Substitutions in a minibinder against an Aquificae plasmid stabilization system protein

The binder covered a mostly helical surface of an Aquificae plasmid stabilization system protein, where hydrophobic side chains lay among charged ones, along with part of the N-terminal strand.

Target sequence: MYKLLISEVAEKDLEKFSVDERIFIAEKLKYLAENFEVLKRTKKVKKLQGYDNYYRFIISRKIRAIFETEDNKLIILILRVGKRKDIYKDLDL

Starting minibinder, 94 residues: QEEAYFEFAYKVGKKMVRLFEEVVKKEGFSEKEIKQLLSVFSIGVLVVFNPANQEFDEEVKEKVLRVAKEHIKVFREGGFEALKKANREALRKQ

This is the structural model for those sequences.
Amino acid sequence: MYKLLISEVAEKDLEKFSVDERIFIAEKLKYLAENFEVLKRTKKVKKLQGYDNYYRFIISRKIRAIFETEDNKLIILILRVGKRKDIYKDLDL
Amino acid sequence: QEEAYFEFAYKVGKKMVRLFEEVVKKEGFSEKEIKQLLSVFSIGVLVVFNPANQEFDEEVKEKVLRVAKEHIKVFREGGFEALKKANREALRKQ
Repeated sequence: MYKLLISEVAEKDLEKFSVDERIFIAEKLKYLAENFEVLKRTKKVKKLQGYDNYYRFIISRKIRAIFETEDNKLIILILRVGKRKDIYKDLDL
Repeated sequence: QEEAYFEFAYKVGKKMVRLFEEVVKKEGFSEKEIKQLLSVFSIGVLVVFNPANQEFDEEVKEKVLRVAKEHIKVFREGGFEALKKANREALRKQ
């Protein structure tokens, strides 16, 4: 089971959401950490090209998270949380 | 089963936040301060209150009350920025 960490950038991203949305997002991220190996094989988790350990997670129809993994330490670090249309704009790919 | 799992987890998370809010409202904070405390607690649900059984039971309630007491103390001593810093440090130690 992966440990879930939130970056400072993602923490600021989360401030843009309402409290109810943050609870929803938080539970989805926890579900990701608990089920990453299974979810990794589904449409909900997509590996990003150009990086070995960067992934996108579908939280809901309109909300995405970008995360990286340190598989040898069982760590998922959330890098960004945002709307589907905006999630890639600030990524340095 | 994924949908059922998530519905229970979300329901428990909402109950945790509502209990936290009830405690904070009794402490004489302004509306702005309550929003700030709630903002940080929602991240704490991710890390400190991982309800393995998805039940809002007495063990989970006790954890929420303990965290609320700690958050209130930190917030009174150093405000929103101190609380955010303390929460990040707690996450890193997990």

All structures and binding effects here were computational judgments of a modelled interface, not measurements. Each step made substitutions in the current lead, meaning the best design so far. Residues belong to the binder unless marked as the target's.

Step 1, p.Val67Ala/p.Asn87His, changed positions in helices 3 and 4 that had no consistent target contact. The variant was thought to leave the binder far less able to bind. It had no reliable placement on the target, and the old contacts did not explain why.

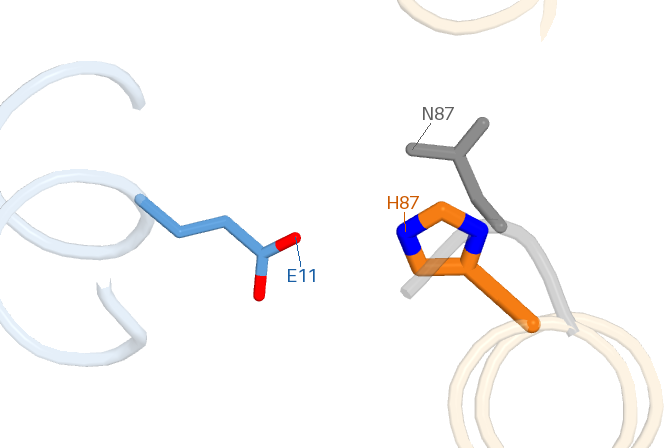
The p.Asn87His variant overlaid on the earlier pose near target Glu11, with the old side chain gray, the new one orange and target residues blue. In every panel, a dashed line is a polar contact in that particular model; some don't hold up in repeat predictions, and the text doesn't count them.

Step 2 was p.Phe6Asn/p.Asn50Asp/p.Lys84His. Phe6 in helix 1 lay against target Glu27 and Lys28, loop residue Asn50 grazed target Lys30 and Glu34, and Lys84 formed a salt bridge with target Glu15. With these swapped in, predicted binding ended up much weaker. No credible complex emerged, perhaps because both aromatic packing and a charge pair were removed.

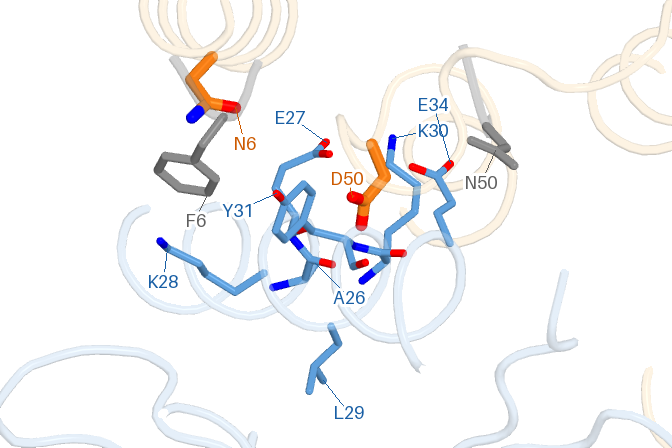
Overlay of p.Phe6Asn/p.Asn50Asp on the earlier pose, near target Glu27, Lys28, Lys30 and Glu34.

Step 3, p.Glu2Tyr/p.Pro51Glu, replaced a glutamate resting on target Tyr31 and a loop proline brushing target Lys30. Compared with the current lead, it was predicted to reduce affinity sharply. The binding mode became uncertain; losing proline may have loosened the loop.

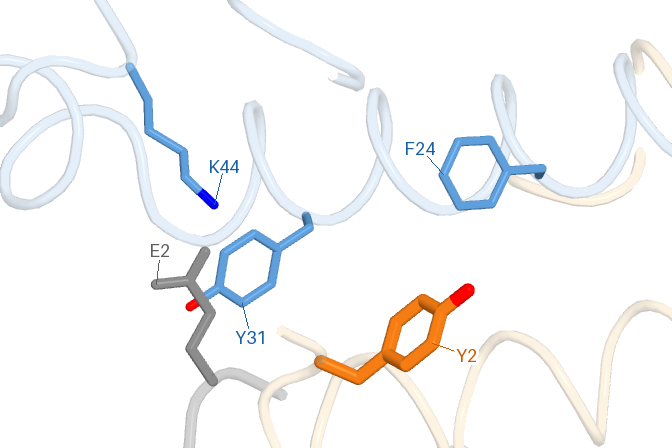
Overlay of p.Glu2Tyr on the earlier pose, near target Tyr31 and Lys44.

Step 4, p.Phe6Trp/p.Tyr10Ile, altered two helix 1 aromatics, Phe6 on target Glu27 and Lys28 and Tyr10 on target Ile23 and Phe24. Following this, the binder was expected to bind far more weakly. It could not be placed confidently, suggesting that side-chain shape mattered along this helix.

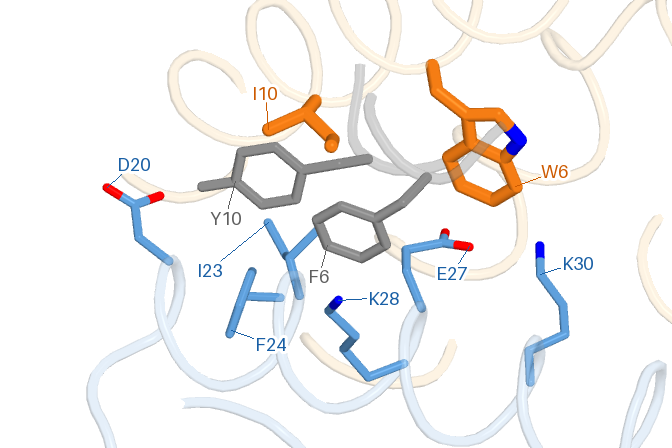
Overlay of p.Phe6Trp/p.Tyr10Ile on the earlier pose, near target Ile23, Phe24, Glu27 and Lys28.

Step 5, p.Phe6Arg/p.Leu46Asp, replaced the same phenylalanine and a helix 2 leucine touching target Leu4 and Ala26. All told, modelled binding was far weaker. No dependable arrangement was found, plausibly because charges are costly to bury where nonpolar groups had packed.

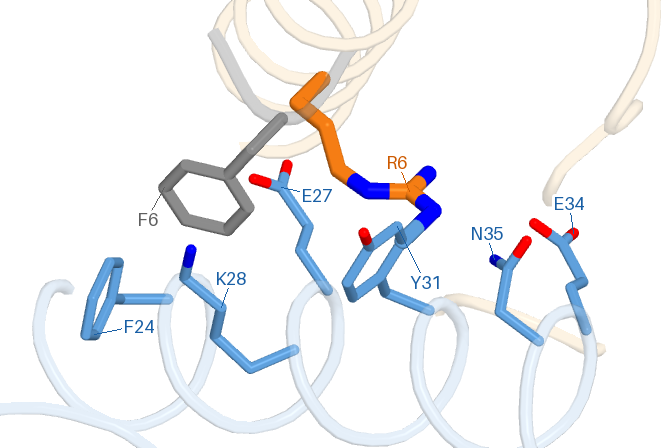
The p.Phe6Arg site with target Glu27, Lys28 and Tyr31.

Step 6 was p.Val17Trp/p.Gln94Asp. Val17 in helix 1 touched target Ile23, while terminal Gln94 met target Lys3 through packing and a backbone hydrogen bond. The variant was predicted to be much less able to bind. Its placement was unresolved, and tryptophan may have been too bulky for valine's space.

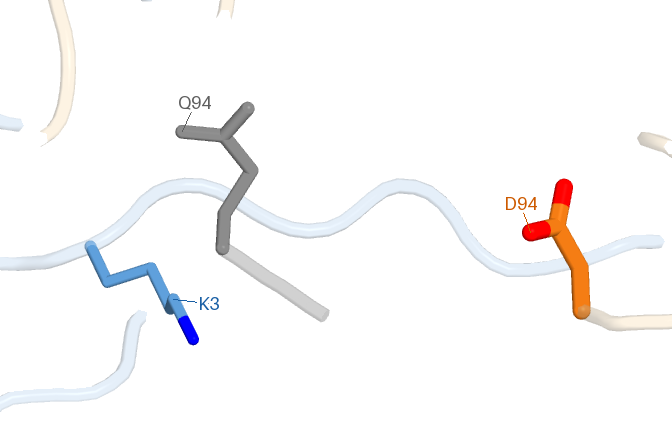
Overlay of p.Gln94Asp on the earlier pose, beside target Lys3.

Step 7, p.Ile43Leu/p.Leu46Pro, changed helix 2, where Ile43 touched target Arg22 and Leu46 touched target Leu4 and Ala26. The swap gave a stronger predicted binder, which became the current lead. Leu43 reached target Ile6 and Leu14, while Pro46 sat against target Ala26, Glu27 and Lys30, with a backbone hydrogen bond to the lysine. Asn50 also bonded to that lysine, and Ser39 gained packing on target Arg22 as Ser42 lost its hydrogen bond there. Proline usually disrupts helices, but together these substitutions may have seated this one better.

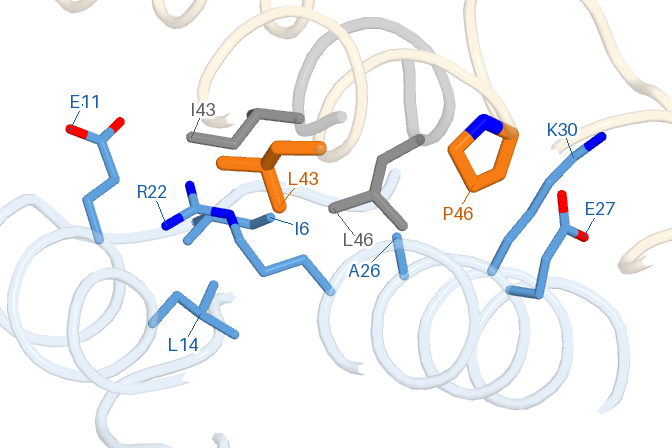
The p.Ile43Leu/p.Leu46Pro sites with target Ile6, Leu14, Arg22, Ala26 and Lys30.

Step 8 was p.Ala9Leu/p.Arg88Asn. Ala9 in helix 1 touched target Glu27, and Arg88 in helix 4 formed salt bridges with target Glu8 and Glu11. The pair was predicted to reduce affinity greatly. No trustworthy complex remained; crowding at position 9 or lost charge pairing could have been responsible.

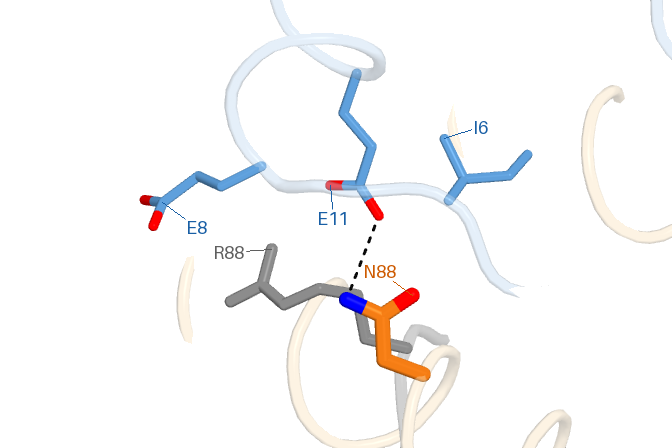
The p.Arg88Asn site with target Ile6, Glu8 and Glu11.

Step 9, p.Val40Trp/p.Pro46Gln, replaced a helix 2 valine skimming target Arg22 and the proline on target Ala26, Glu27 and Lys30. Afterwards, computed binding was far weaker. The binder had no convincing placement, possibly owing to tryptophan's bulk or the loss of proline's compact fit.

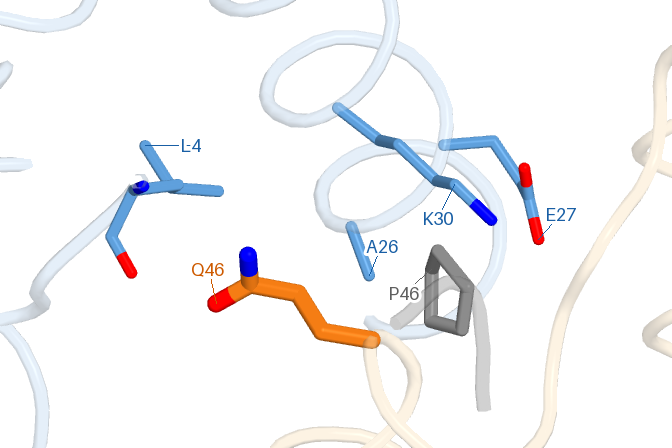
The p.Pro46Gln site with target Ala26, Glu27 and Lys30.

Step 10 was p.Phe80Lys/p.Gln94Tyr. Phe80 in helix 4 leaned on target Glu15, and Gln94 by then only grazed target Lys3. Overall, the variant was predicted to bind more weakly. Lys80 formed a salt bridge with target Glu15, but Tyr94 found no lasting partner and Ser39 lost its packing on target Arg22. The new charge pair apparently could not offset those losses.

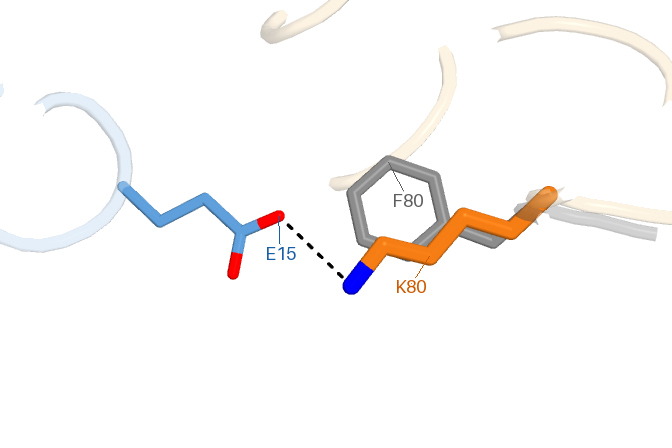
The p.Phe80Lys site with target Glu15.

Step 11 was p.Ser39Asn/p.Glu55Pro/p.Phe80Asp. Ser39 in helix 2 met target Arg22 through packing and a backbone hydrogen bond, loop residue Glu55 had no steady partner, and Phe80 touched target Glu15. The variant was predicted to be far better able to bind and became the current lead. Asn39 kept serine's contacts and added a hydrogen bond to target Arg22, which Ser42 also re-engaged. Arg18 paired with target Asp20, and a Pro51 backbone hydrogen bond to target Lys30 replaced Asn50's bond. Pro55 stayed off the interface, while Asp80 put a like charge near target Glu15. The added bonds may have outweighed that repulsion, though no substitution was tested alone.

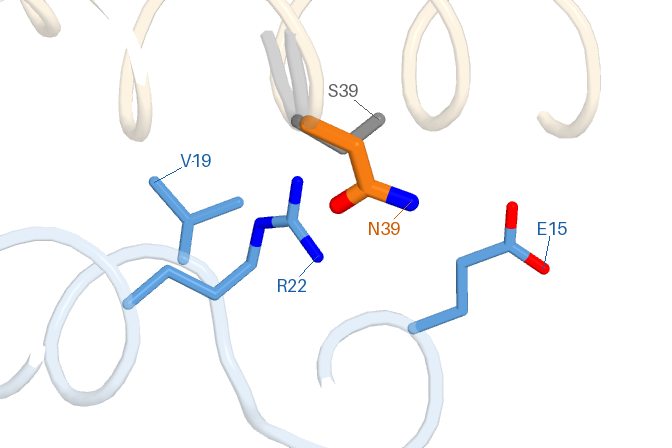
The p.Ser39Asn site with target Glu15, Val19 and Arg22.

Step 12, p.Phe6Tyr/p.Arg18Ser, changed the ring on target Glu27, Lys28 and Tyr31 and the helix 1 arginine paired with target Asp20. The result was a much weaker predicted binder. Tyr6 kept the same neighbours, but Ser18 made no stable contact, and Pro51 and Asn53 lost hydrogen bonds to target Lys30. These combined polar losses were a plausible cause.

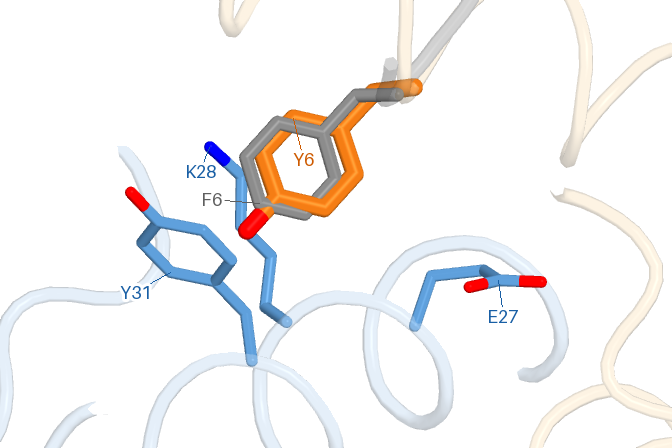
The p.Phe6Tyr site with target Glu27, Lys28 and Tyr31.

Step 13 was p.Glu2Trp/p.Tyr10Met/p.Ser42Tyr. Glu2 touched target Tyr31, Tyr10 covered target Asp20, Ile23 and Phe24, and Ser42 hydrogen-bonded to target Arg22. Against the current lead, this was predicted to cut affinity severely. Trp2 added target Leu39, Met10 kept tyrosine's partners, and Tyr42 lay on target Val19 and Arg22 without the hydrogen bond. Lys14 replaced Arg18 at target Asp20, while Leu38 and Asn39 lost packing on target Val19 and Arg22, respectively. The large ring at position 42 may have displaced them.

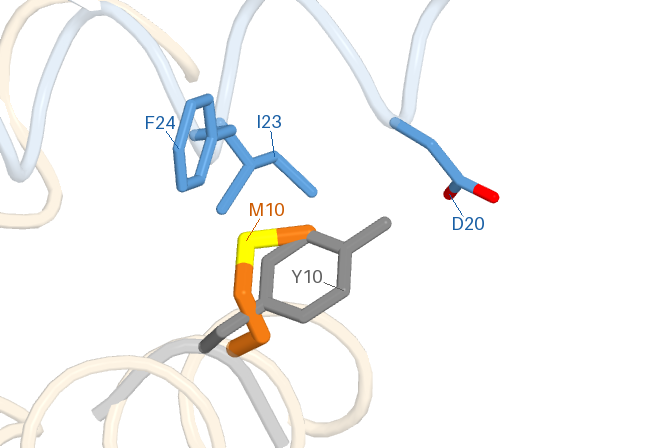
The p.Tyr10Met site with target Asp20, Ile23 and Phe24.

Step 14, p.Tyr10Met/p.Asn87Leu, again replaced the tyrosine on target Asp20, Ile23 and Phe24, alongside an asparagine with no regular contact. Following this, the binder was expected to bind more strongly, and it became the current lead. Met10 covered target Ile23 and Phe24, and Lys14 took over the target Asp20 salt bridge from Arg18. Asn50 bonded to target Lys30 in place of Pro51 and Asn53. Flexible methionine may have made room for Lys14, although Leu87, still off the interface, could have steadied helix 4. The previous step's loss therefore probably involved Trp2 or Tyr42.

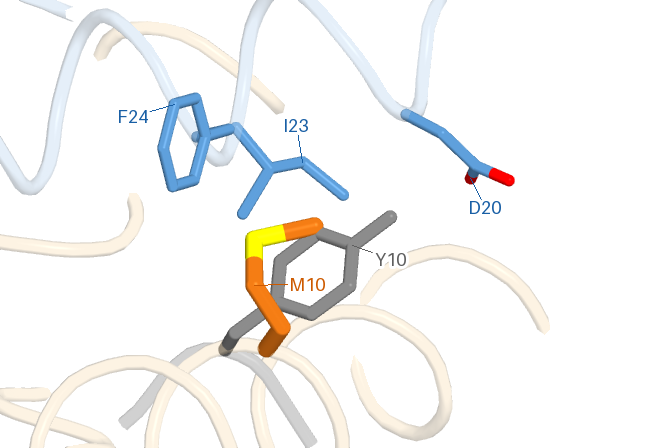
The p.Tyr10Met site beside target Asp20, Ile23 and Phe24.

Step 15, p.Asn39Ser/p.Pro46Leu, restored two starting residues where Asn39 had bonded to target Arg22 and Pro46 had engaged target Ala26, Glu27 and Lys30. All told, modelled binding was far weaker. Ser39 only brushed target Glu15 and Arg22, and Leu46 lacked proline's backbone bond and target Glu27 contact. Ser42 also lost its bond to target Arg22, and Arg92 left target Leu5, suggesting a more widely disturbed fit.

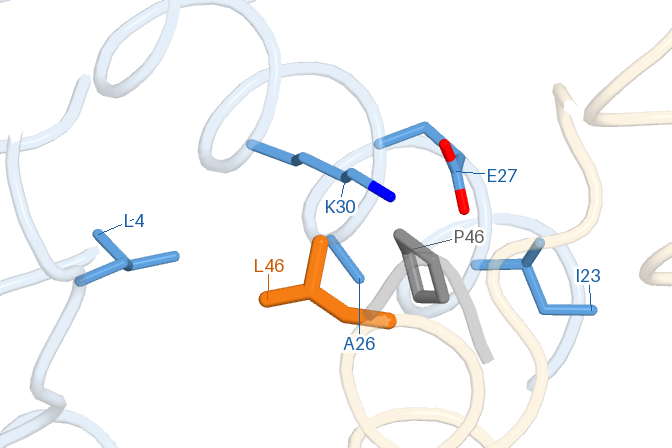
The p.Pro46Leu site with target Ala26, Glu27 and Lys30.

Step 16 was p.Leu38Phe/p.Leu43Tyr/p.Arg88Gln. Leu38 touched target Val19, Leu43 touched target Leu14 and Arg22, and Arg88 lay on target Glu8 and Glu11, salt-bridging the latter. The set was predicted to reduce affinity greatly. Phe38 scarcely reached target Val19, Tyr43 met target Ile6 and Leu14, and Gln88 bonded to the backbone of target Ile6. Pro46 packing and the Asn50 bond at target Lys30 were lost. Oversized rings and the missing salt bridge may both have contributed.

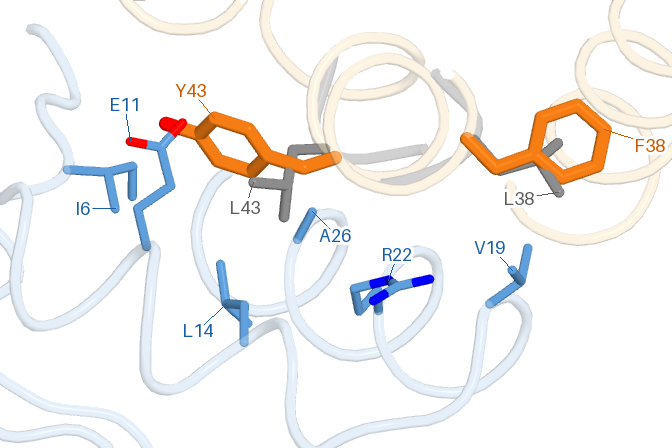
The p.Leu38Phe/p.Leu43Tyr sites with target Ile6, Leu14, Val19 and Arg22.

The best design came from step 14 and carried p.Tyr10Met/p.Ser39Asn/p.Ile43Leu/p.Leu46Pro/p.Glu55Pro/p.Phe80Asp/p.Asn87Leu. Its interface was modelled confidently, and it was predicted to bind far better than the start.

Final sequence: QEEAYFEFAMKVGKKMVRLFEEVVKKEGFSEKEIKQLLNVFSLGVPVVFNPANQPFDEEVKEKVLRVAKEHIKVFREGGDEALKKALREALRKQ

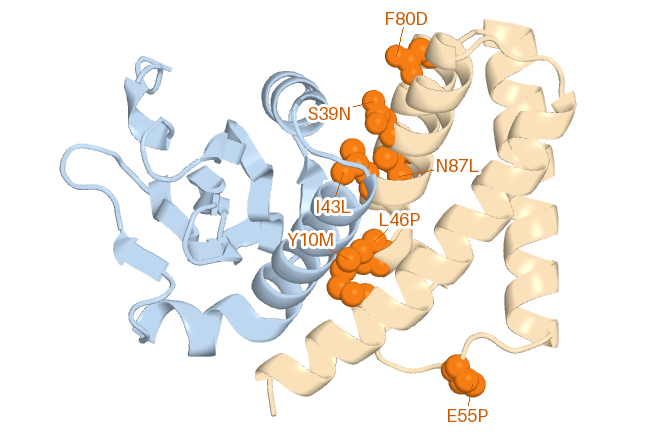
The final complex, with the target pale blue, the binder pale orange and side chains that differ from the start as orange spheres.

For this target, the predictions favored a closely fitted nonpolar face on helix 1: Phe6 against target Glu27, Lys28 and Tyr31, small Ala9 nearby, and Met10 and Val17 around target Ile23. On helix 2 they favored leucines at 38 and 43 for target Val19 and Leu14, small hydrogen-bonding Asn39 and Ser42 for target Arg22, and compact Pro46 beside target Lys30. Around these, basic Lys14, Lys84 and Arg88 matched target Asp20, Glu15 and Glu11, respectively.

The predictions disfavored variants that put bulky aromatics into helix 2, replaced Phe6 or Pro46, or removed the charge at 84 or 88. Since every step combined substitutions, these preferences remained inferences for any single position.